Fitting a minibinder to a bacterial acetyltransferase

The starting design was a 78-residue minibinder that sat along a strand and a helix of an acetyltransferase from Burkholderiales.

Target sequence: MLARHTLIDYDREMALVAVYKERAPARDGEFSEAEHMIGVSRYIANPDLTSCEFSLVVDDKFNGQGLGSRLMLSIMDVARHKGLSEIDGLALVNNASILKLIKNLGFQIQTCAEGPDFKLCRKTL

Starting binder: DLVLRLLRKAAKKSGLDADIRRKKNESGRNVYVVRIRIEDDIDVFLEAAKKLAFQVWDQLPEEERKSANFVFEFEKLQ

Predicted structure:
């Protein structure tokens, strides 16, 4: 999942990030601590606080475990609590697992004016 | 810093093992990063993060609530 605003600073952001830390042997018997991202959901509210744009990323190793749905449902609950009435996002057309997940959550999937590589995913909260 | 104080108070009240930091994003706005360490699964993290966010937002003045940037990170304990 690619969010259209992932590289831009945002003022009205909420993110749920799942990582794990593991200690791995480093050179010469020392340990290093490495973070491995499992998944991220986030929204960025538009300035009028009526709608928001989501992004969702799930590591391939965790796609079959319902992680994406749990991350999305949680961020949608947060957006709803903030009083937002609509959530939308862009999904790559070739990301079948994300598109299936989003469709199962009740989003409408439409063609996107930003190009043939993306679908617009939209849902009323 | 009211947001930081409220986040720490809410985490302590809930008995959460959390590391809470304030960072600046590229535009100079505050981002509050709440790293929650939990042995349980991600569902427990998700409920804890929502509860903290709701508790803090409910206590913030409207302008701070509208512009607050929260990042909740799940750190699974080994």
């Amino acid at each position: 999942m690619l969010a259209r605003h992932t590289l831009i600073d945002y003022d009205r952001e909420m993110a749920l990030v799942a990582v794990y830390k593991e200690r791995a042997p480093a050179r010469d018997g020392e340990f290093s601590e490495a973070e491995h991202m499992i998944g991220v959901s986030r929204y960025i509210a538009n300035p009028d606080l009526t709608s928001c744009e989501f992004s969702l990323v799930v590591d391939d190793k965790f796609n079959g475990q319902g992680l994406g749905s749990r991350l999305m449902l949680s961020i949608m609950d947060v957006a709803r609590h903030k009083g937002l009435s609509e959530i939308d996002g862009l999904a790559l057309v070739n990301n079948a697992s994300i598109l299936k997940l989003i469709k199962n959550l009740g989003f409408q999937i439409q063609t996107c004016a930003e190009g043939p590589d993306f679908k617009l995913c939209r849902k009323t909260l | 810093d009211l947001v930081l104080r409220l986040l720490r108070k809410a985490a302590k009240k809930s008995g959460l093992d959390a590391d809470i930091r304030r960072k600046k994003n590229e535009s100079g706005r505050n981002v509050y990063v709440v790293r929650i360490r939990i042995e349980d699964d991600i569902d427990v993290f998700l409920e804890a993060a929502k509860k903290l966010a709701f508790q803090v937002w409910d206590q913030l003045p409207e302008e701070e609530r509208k512009s607050a940037n929260f990042v909740f990170e799940f750190e699974k304990l080994q």

The binder's third strand paired with the target's backbone from Glu13 to Val19, while its second helix lay against the target helix running through Arg70, Ser74, Val78 and His81. All structures and binding effects here were predicted by computer, not measured in a laboratory. Each trial added mutations to the best design so far, the incumbent.

In the first trial, glycine in place of the binder's Leu46, arginine in place of Ser67 and tyrosine in place of Glu75 sharply decreased predicted affinity. No reliable pose emerged. Leu46 had rested against target Leu16, Arg70 and Ser74, and Glu75 had formed a salt bridge with target Lys21. Glycine offers no side chain and tyrosine no charge, so either could have hurt.

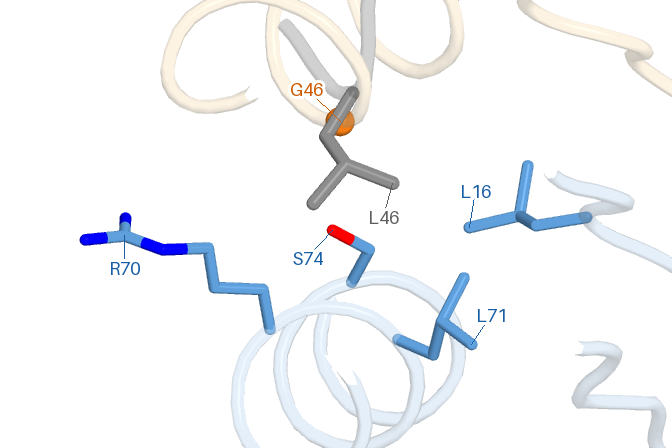
Glycine in place of Leu46 near target Leu16, Arg70, Leu71 and Ser74, with the old side chain gray, the new residue orange and the target blue. Only one of the repeated predictions is pictured each time, with dashes for its possible hydrogen bonds; the description keeps to bonds found in a majority of the models.

Next came histidine in place of Leu46, asparagine in place of Ala68 and isoleucine in place of Phe72, and predicted binding was far down. Again the pose was uncertain. The binder's Phe72 had covered target Met14 and Leu16, so two hydrophobic contacts may have been disturbed together.

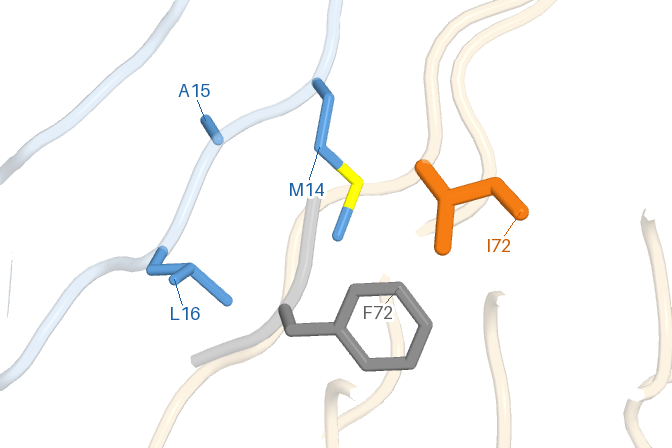
Isoleucine in place of Phe72, laid onto the earlier pose, near target Met14, Ala15 and Leu16.

The binder bearing histidine in place of Asp43 and arginine in place of Lys50 was predicted to underperform the incumbent badly. Histidine traded a salt bridge with target Arg70 for a hydrogen bond. Arginine kept the bridge to target Asp77 but lost lysine's contact with Ser74 and Val78, hinting that position 50 supplied more than charge.

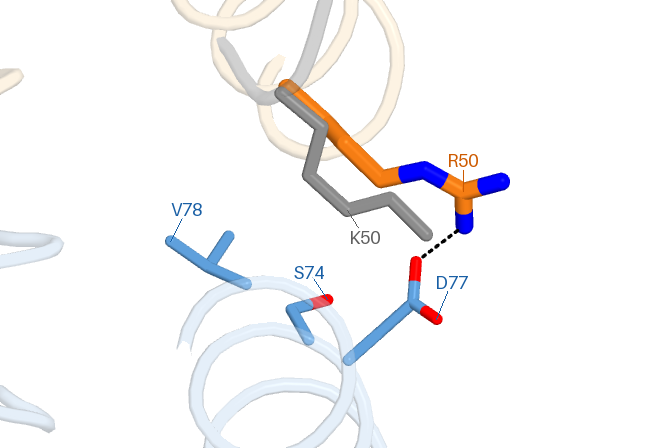
Arginine in place of Lys50, near target Ser74, Asp77 and Val78.

With glutamate in place of Asp43 and tryptophan in place of Phe54, modelled affinity fell steeply. Glutamate still bridged to target Arg70. Phenylalanine had touched target Val78 and His81, but the larger tryptophan met Asp77 and His81, giving up a hydrophobic partner. The binder's Arg29 also lost its salt bridge to target Asp11.

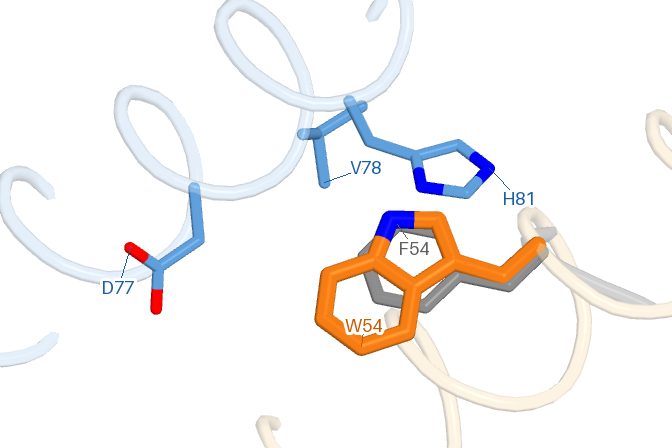
Tryptophan in place of Phe54, near target Asp77, Val78 and His81.

Glutamate in place of Asp43, valine in place of Phe54 and asparagine in place of Ser67 decreased predicted affinity. The bridge to target Arg70 survived, and position 67 had hardly been involved. Valine reached target His81 but not Val78, so a smaller side chain missed the same partner that the larger one had.

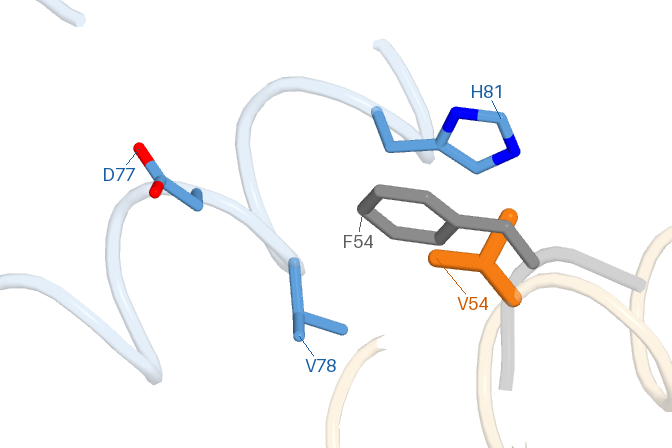
Valine in place of Phe54, near target Asp77, Val78 and His81.

Another trial put glutamine in place of Glu26, asparagine in place of Lys50 and asparagine in place of Asp58, and computed binding was down. Binder positions 26 and 58 contributed little contact before or after. Asn50 hydrogen-bonded to target Ser74, which apparently did not make up for losing the Asp77 salt bridge and the Val78 contact.

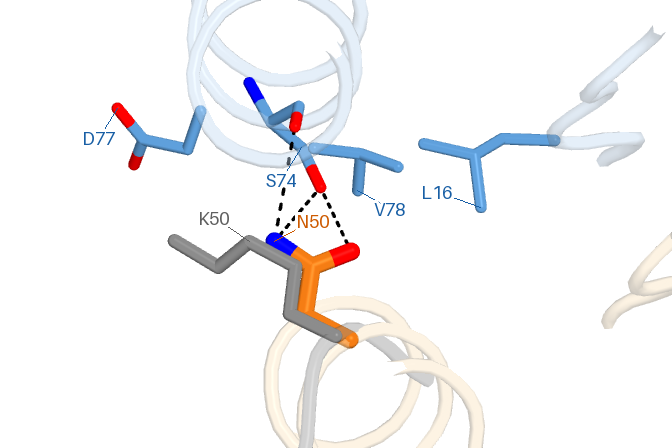
Asparagine in place of Lys50, near target Ser74, Asp77 and Val78.

The variant carrying proline in place of Arg29 and glutamate in place of Phe54 underperformed the incumbent in the prediction. Proline touched target Tyr10 but could not replace arginine's salt bridge to Asp11. Glutamate, an unlikely partner for a hydrophobic patch, kept target His81 and lost Val78.

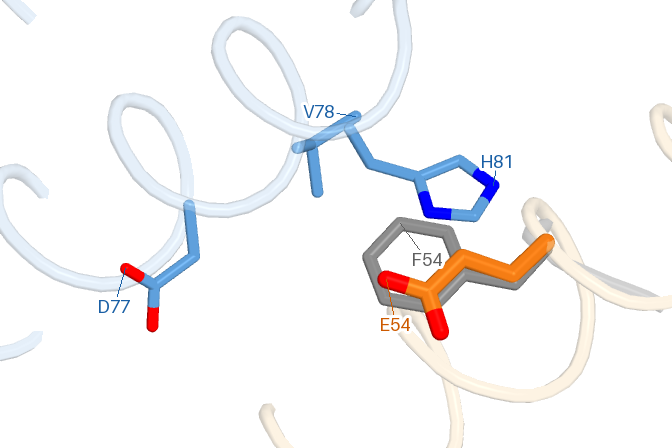
Glutamate in place of Phe54, near target Asp77, Val78 and His81.

For alanine in place of Glu26, phenylalanine in place of Lys76 and serine in place of Leu77, predicted affinity rose. Lys76 had only grazed the target. Phe76 settled against target Tyr20 and Ile38, and its backbone hydrogen-bonded to Val19 and Lys21, lengthening the strand pairing. Ala26 made no steady contact here and Ser77 just brushed target Lys21, so the new ring was the likeliest cause, though it was not tested alone. All three mutations were carried into the new incumbent.

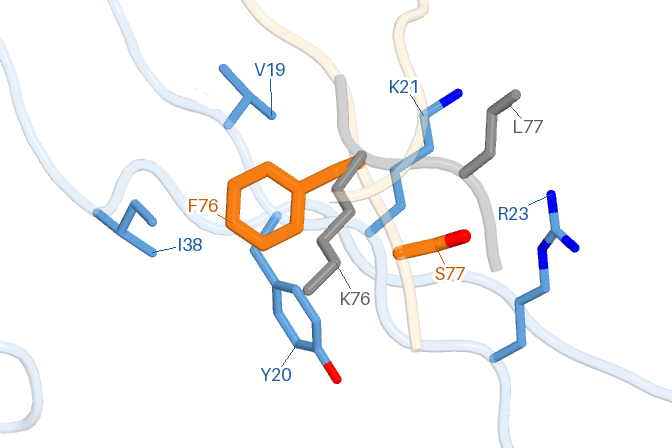
Phenylalanine in place of Lys76 and serine in place of Leu77, near target Val19, Tyr20, Lys21 and Ile38.

Lysine in place of Arg35 and valine in place of Phe72 greatly decreased expected affinity. Lysine kept the positive charge but lost the salt bridge to target Glu35. Valine gave up contact with target Met14 and the backbone bond to Val17, and the whole pose shifted. The ring at binder position 72 may have helped seat the strand.

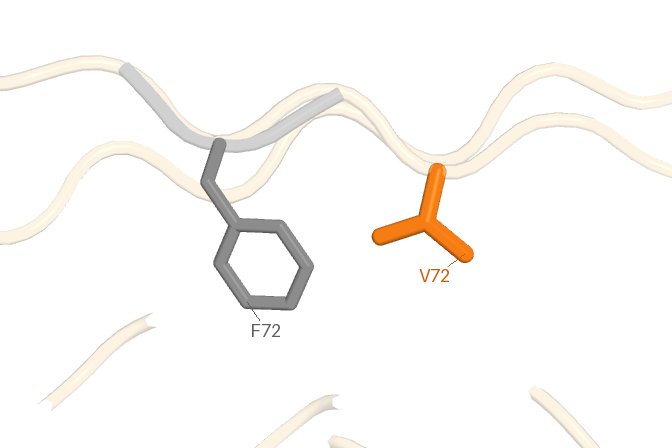
Valine in place of Phe72, with the old binder laid onto the new pose and no target residue close enough to draw.

With leucine in place of Ala53 and isoleucine in place of Val71, predicted binding was up. Alanine had scarcely reached target Met14, whereas leucine touched both Met14 and Val78, plausibly filling a hydrophobic gap between the target's strand and helix. Ile71 lay against target Ala15, as valine had. Nearby contacts rearranged: the binder's Phe74 gained target Leu16, while its Leu46 lost Leu16 and Ser74. The credit could not be divided, and both mutations joined the incumbent.

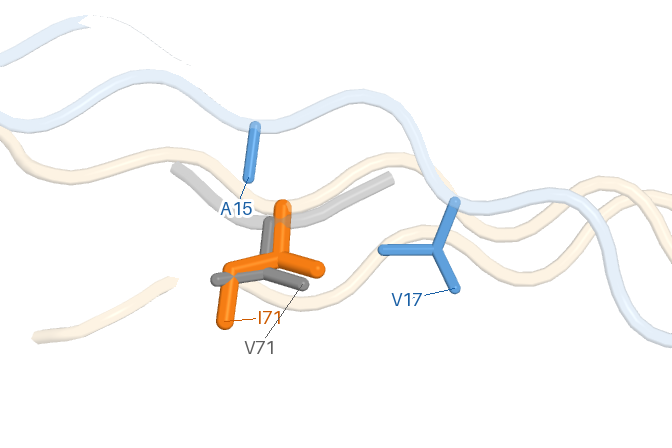
Isoleucine in place of Val71, near target Ala15 and Val17.

The binder bearing serine in place of Asp43, isoleucine in place of Glu73 and histidine in place of Glu75 was predicted to trail the incumbent. Serine kept only a hydrogen bond to target Arg70. Ile73 moved from target Val17 to Val19, and His75 touched Val19 and Lys21 without a salt bridge. Losing the charge pairs with Arg70 and Lys21 probably outweighed the new packing.

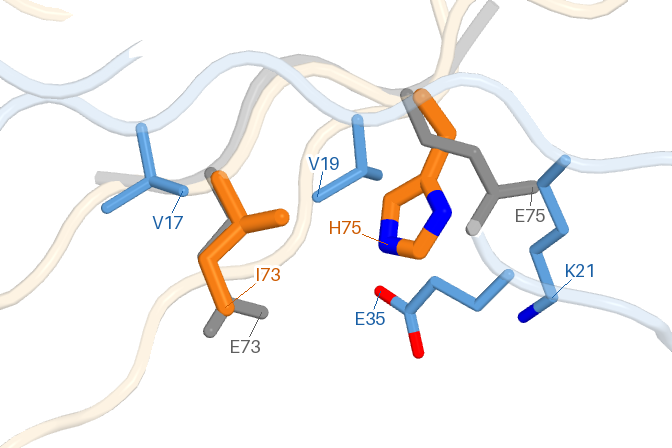
Histidine in place of Glu75 and isoleucine in place of Glu73, near target Val17, Val19, Lys21 and Glu35.

For leucine in place of Ala26, tyrosine in place of Arg29 and tyrosine in place of Phe74, modelled affinity fell. In the incumbent, Ala26 had come to lie against target Asp9 with a backbone hydrogen bond, but leucine only skimmed it. Tyr29 touched target Asp11 without a salt bridge. Tyr74 kept its strand pairing but swapped target Leu16 for Ala18, perhaps to accommodate its hydroxyl.

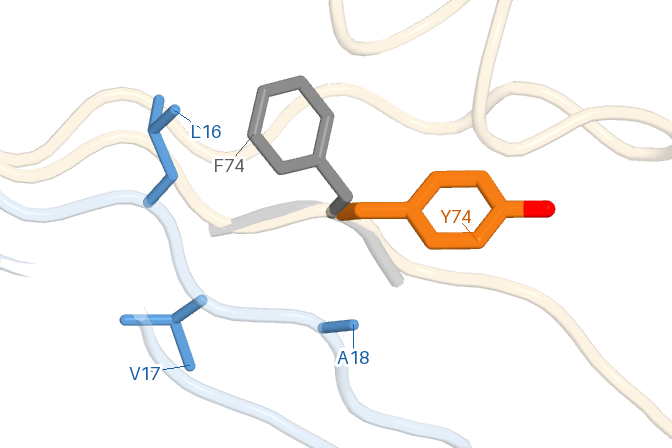
Tyrosine in place of Phe74, near target Leu16, Val17 and Ala18.

Phenylalanine in place of Trp57 and tryptophan in place of Glu75 sharply lowered predicted affinity. The smaller ring at 57 kept target Lys82 but exchanged Val78 for His81. Trp75 spread over target Val19, Lys21 and Glu35, yet its bridge to Lys21 was gone, as was the one from the binder's Arg35 to target Glu35. Bulk seemed a poor substitute for charge on this polar patch.

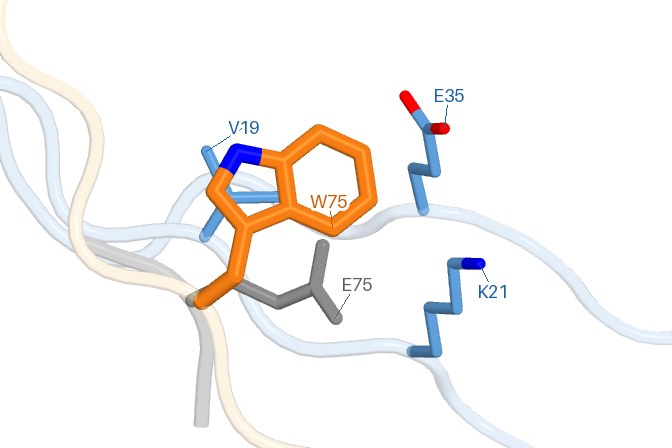
Tryptophan in place of Glu75, near target Val19, Lys21 and Glu35.

Then came valine in place of Ile42 and aspartate in place of Glu73, with computed binding far down. Val42 touched target Leu67 and Arg70, and Asp73 still met Val17, so the local contacts did not explain the drop. Aspartate's low preference for strands may have mattered. Elsewhere, the binder's Asn25 lost its hydrogen bond to target Tyr10.

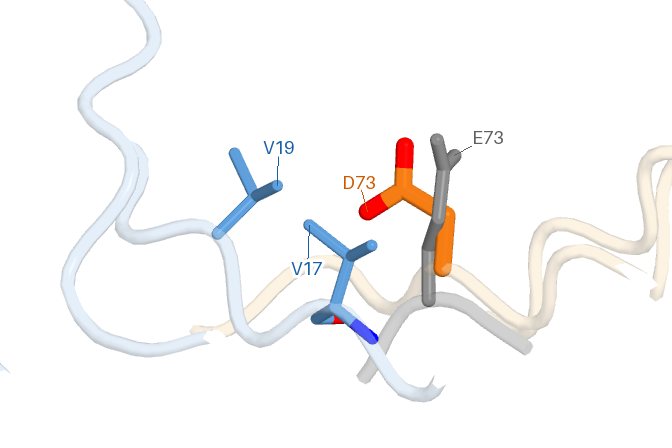
Aspartate in place of Glu73, near target Val17 and Val19.

The design with glutamine in place of Asn25 and methionine in place of Phe54 was predicted to fall far short of the incumbent. Asparagine had touched target Asp9 and bonded to the backbone of Tyr10, while the longer glutamine held neither. Methionine met target Asp77 and His81 but, like the earlier replacements at 54, missed Val78.

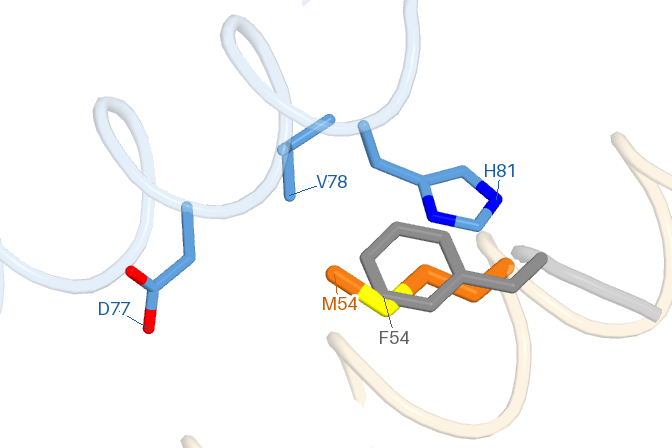
Methionine in place of Phe54, near target Asp77, Val78 and His81.

With phenylalanine in place of Leu46, threonine in place of Asn69 and tyrosine in place of Phe74, expected affinity dropped steeply. Phe46 reached widely, adding target Leu16, Leu67, Leu71 and Ser74 to Arg70. However, Thr69 lost asparagine's hydrogen bonds to the backbone of target Arg12 and Glu13, the binder's Phe70 came unpaired from Glu13, and Tyr74 again left Leu16. Fraying at the strand's start may have cost more than the extra packing returned.

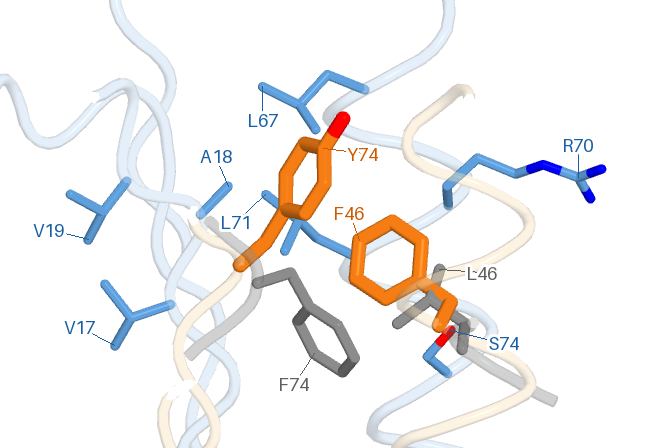
Phenylalanine in place of Leu46 and tyrosine in place of Phe74, near target Ala18, Leu67, Arg70, Leu71 and Ser74.

Glutamate in place of Ala26, restoring the original residue, and asparagine in place of Asp43 decreased predicted affinity. Glu26 lost contact with target Asp9, possibly through repulsion between the acids. Asn43, similar in shape to aspartate but neutral, hydrogen-bonded to target Arg70 without the salt bridge.

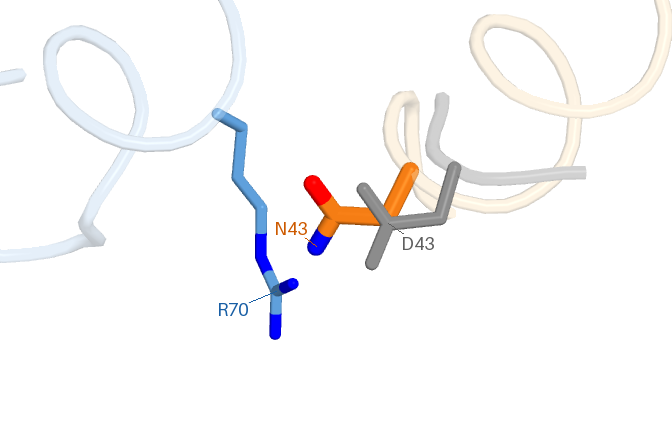
Asparagine in place of Asp43, near target Arg70.

With glutamine in place of Arg35, alanine in place of Leu46 and valine in place of Leu53, modelled binding was far down. Glutamine lost the bridge to target Glu35. Ala46 still touched target Arg70, and Val53 kept Val78 but no longer reached Met14, suggesting that leucine's length had mattered at 53.

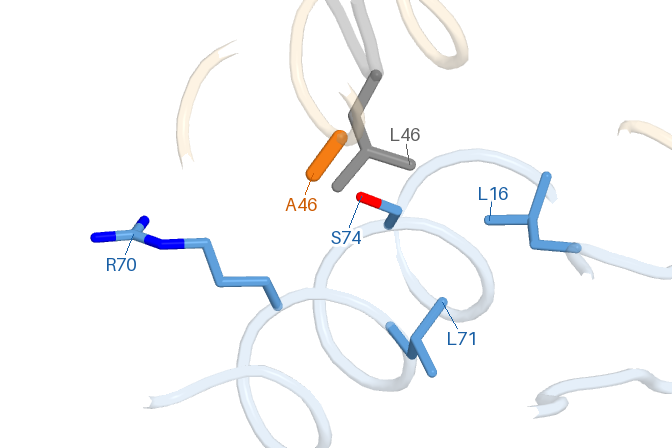
Alanine in place of Leu46, near target Leu16, Arg70, Leu71 and Ser74.

The best design overall therefore came from the tenth trial, and differed from the start by Ala26, Leu53, Ile71, Phe76 and Ser77. It was predicted to bind far better than the starting design, with a confidently modelled interface.

Final binder: DLVLRLLRKAAKKSGLDADIRRKKNASGRNVYVVRIRIEDDIDVFLEAAKKLLFQVWDQLPEEERKSANFIFEFEFSQ

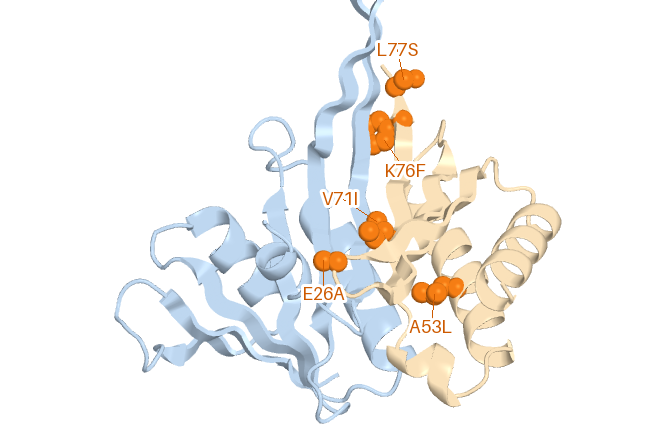
The final complex, with the target pale blue, the binder pale orange and the side chains that differ from the start as orange spheres.

Because mutations always came in groups, preferences at single positions remained inferences. The predictions favored a long binder strand paired with the target from Glu13 to Lys21, entered through Asn69 and carrying phenylalanines at 70, 72, 74 and 76 against target Met14, Leu16, Tyr20 and Ile38. On the binder's helix, they favored leucine at 46, and Leu53, Phe54 and Trp57 gathered around target Val78.

Around that core, they favored matched charges: binder Arg29 with target Asp11, Arg35 with Glu35, Asp43 with Arg70, Lys50 with Asp77 and Glu75 with Lys21. Compact Asn25 and Ala26 suited the target loop at Asp9 and Tyr10. They argued against neutralizing those charges, shrinking Phe72, adding a hydroxyl to Phe74 or surrendering contact with target Val78, even when a replacement looked conservative or touched more of the target.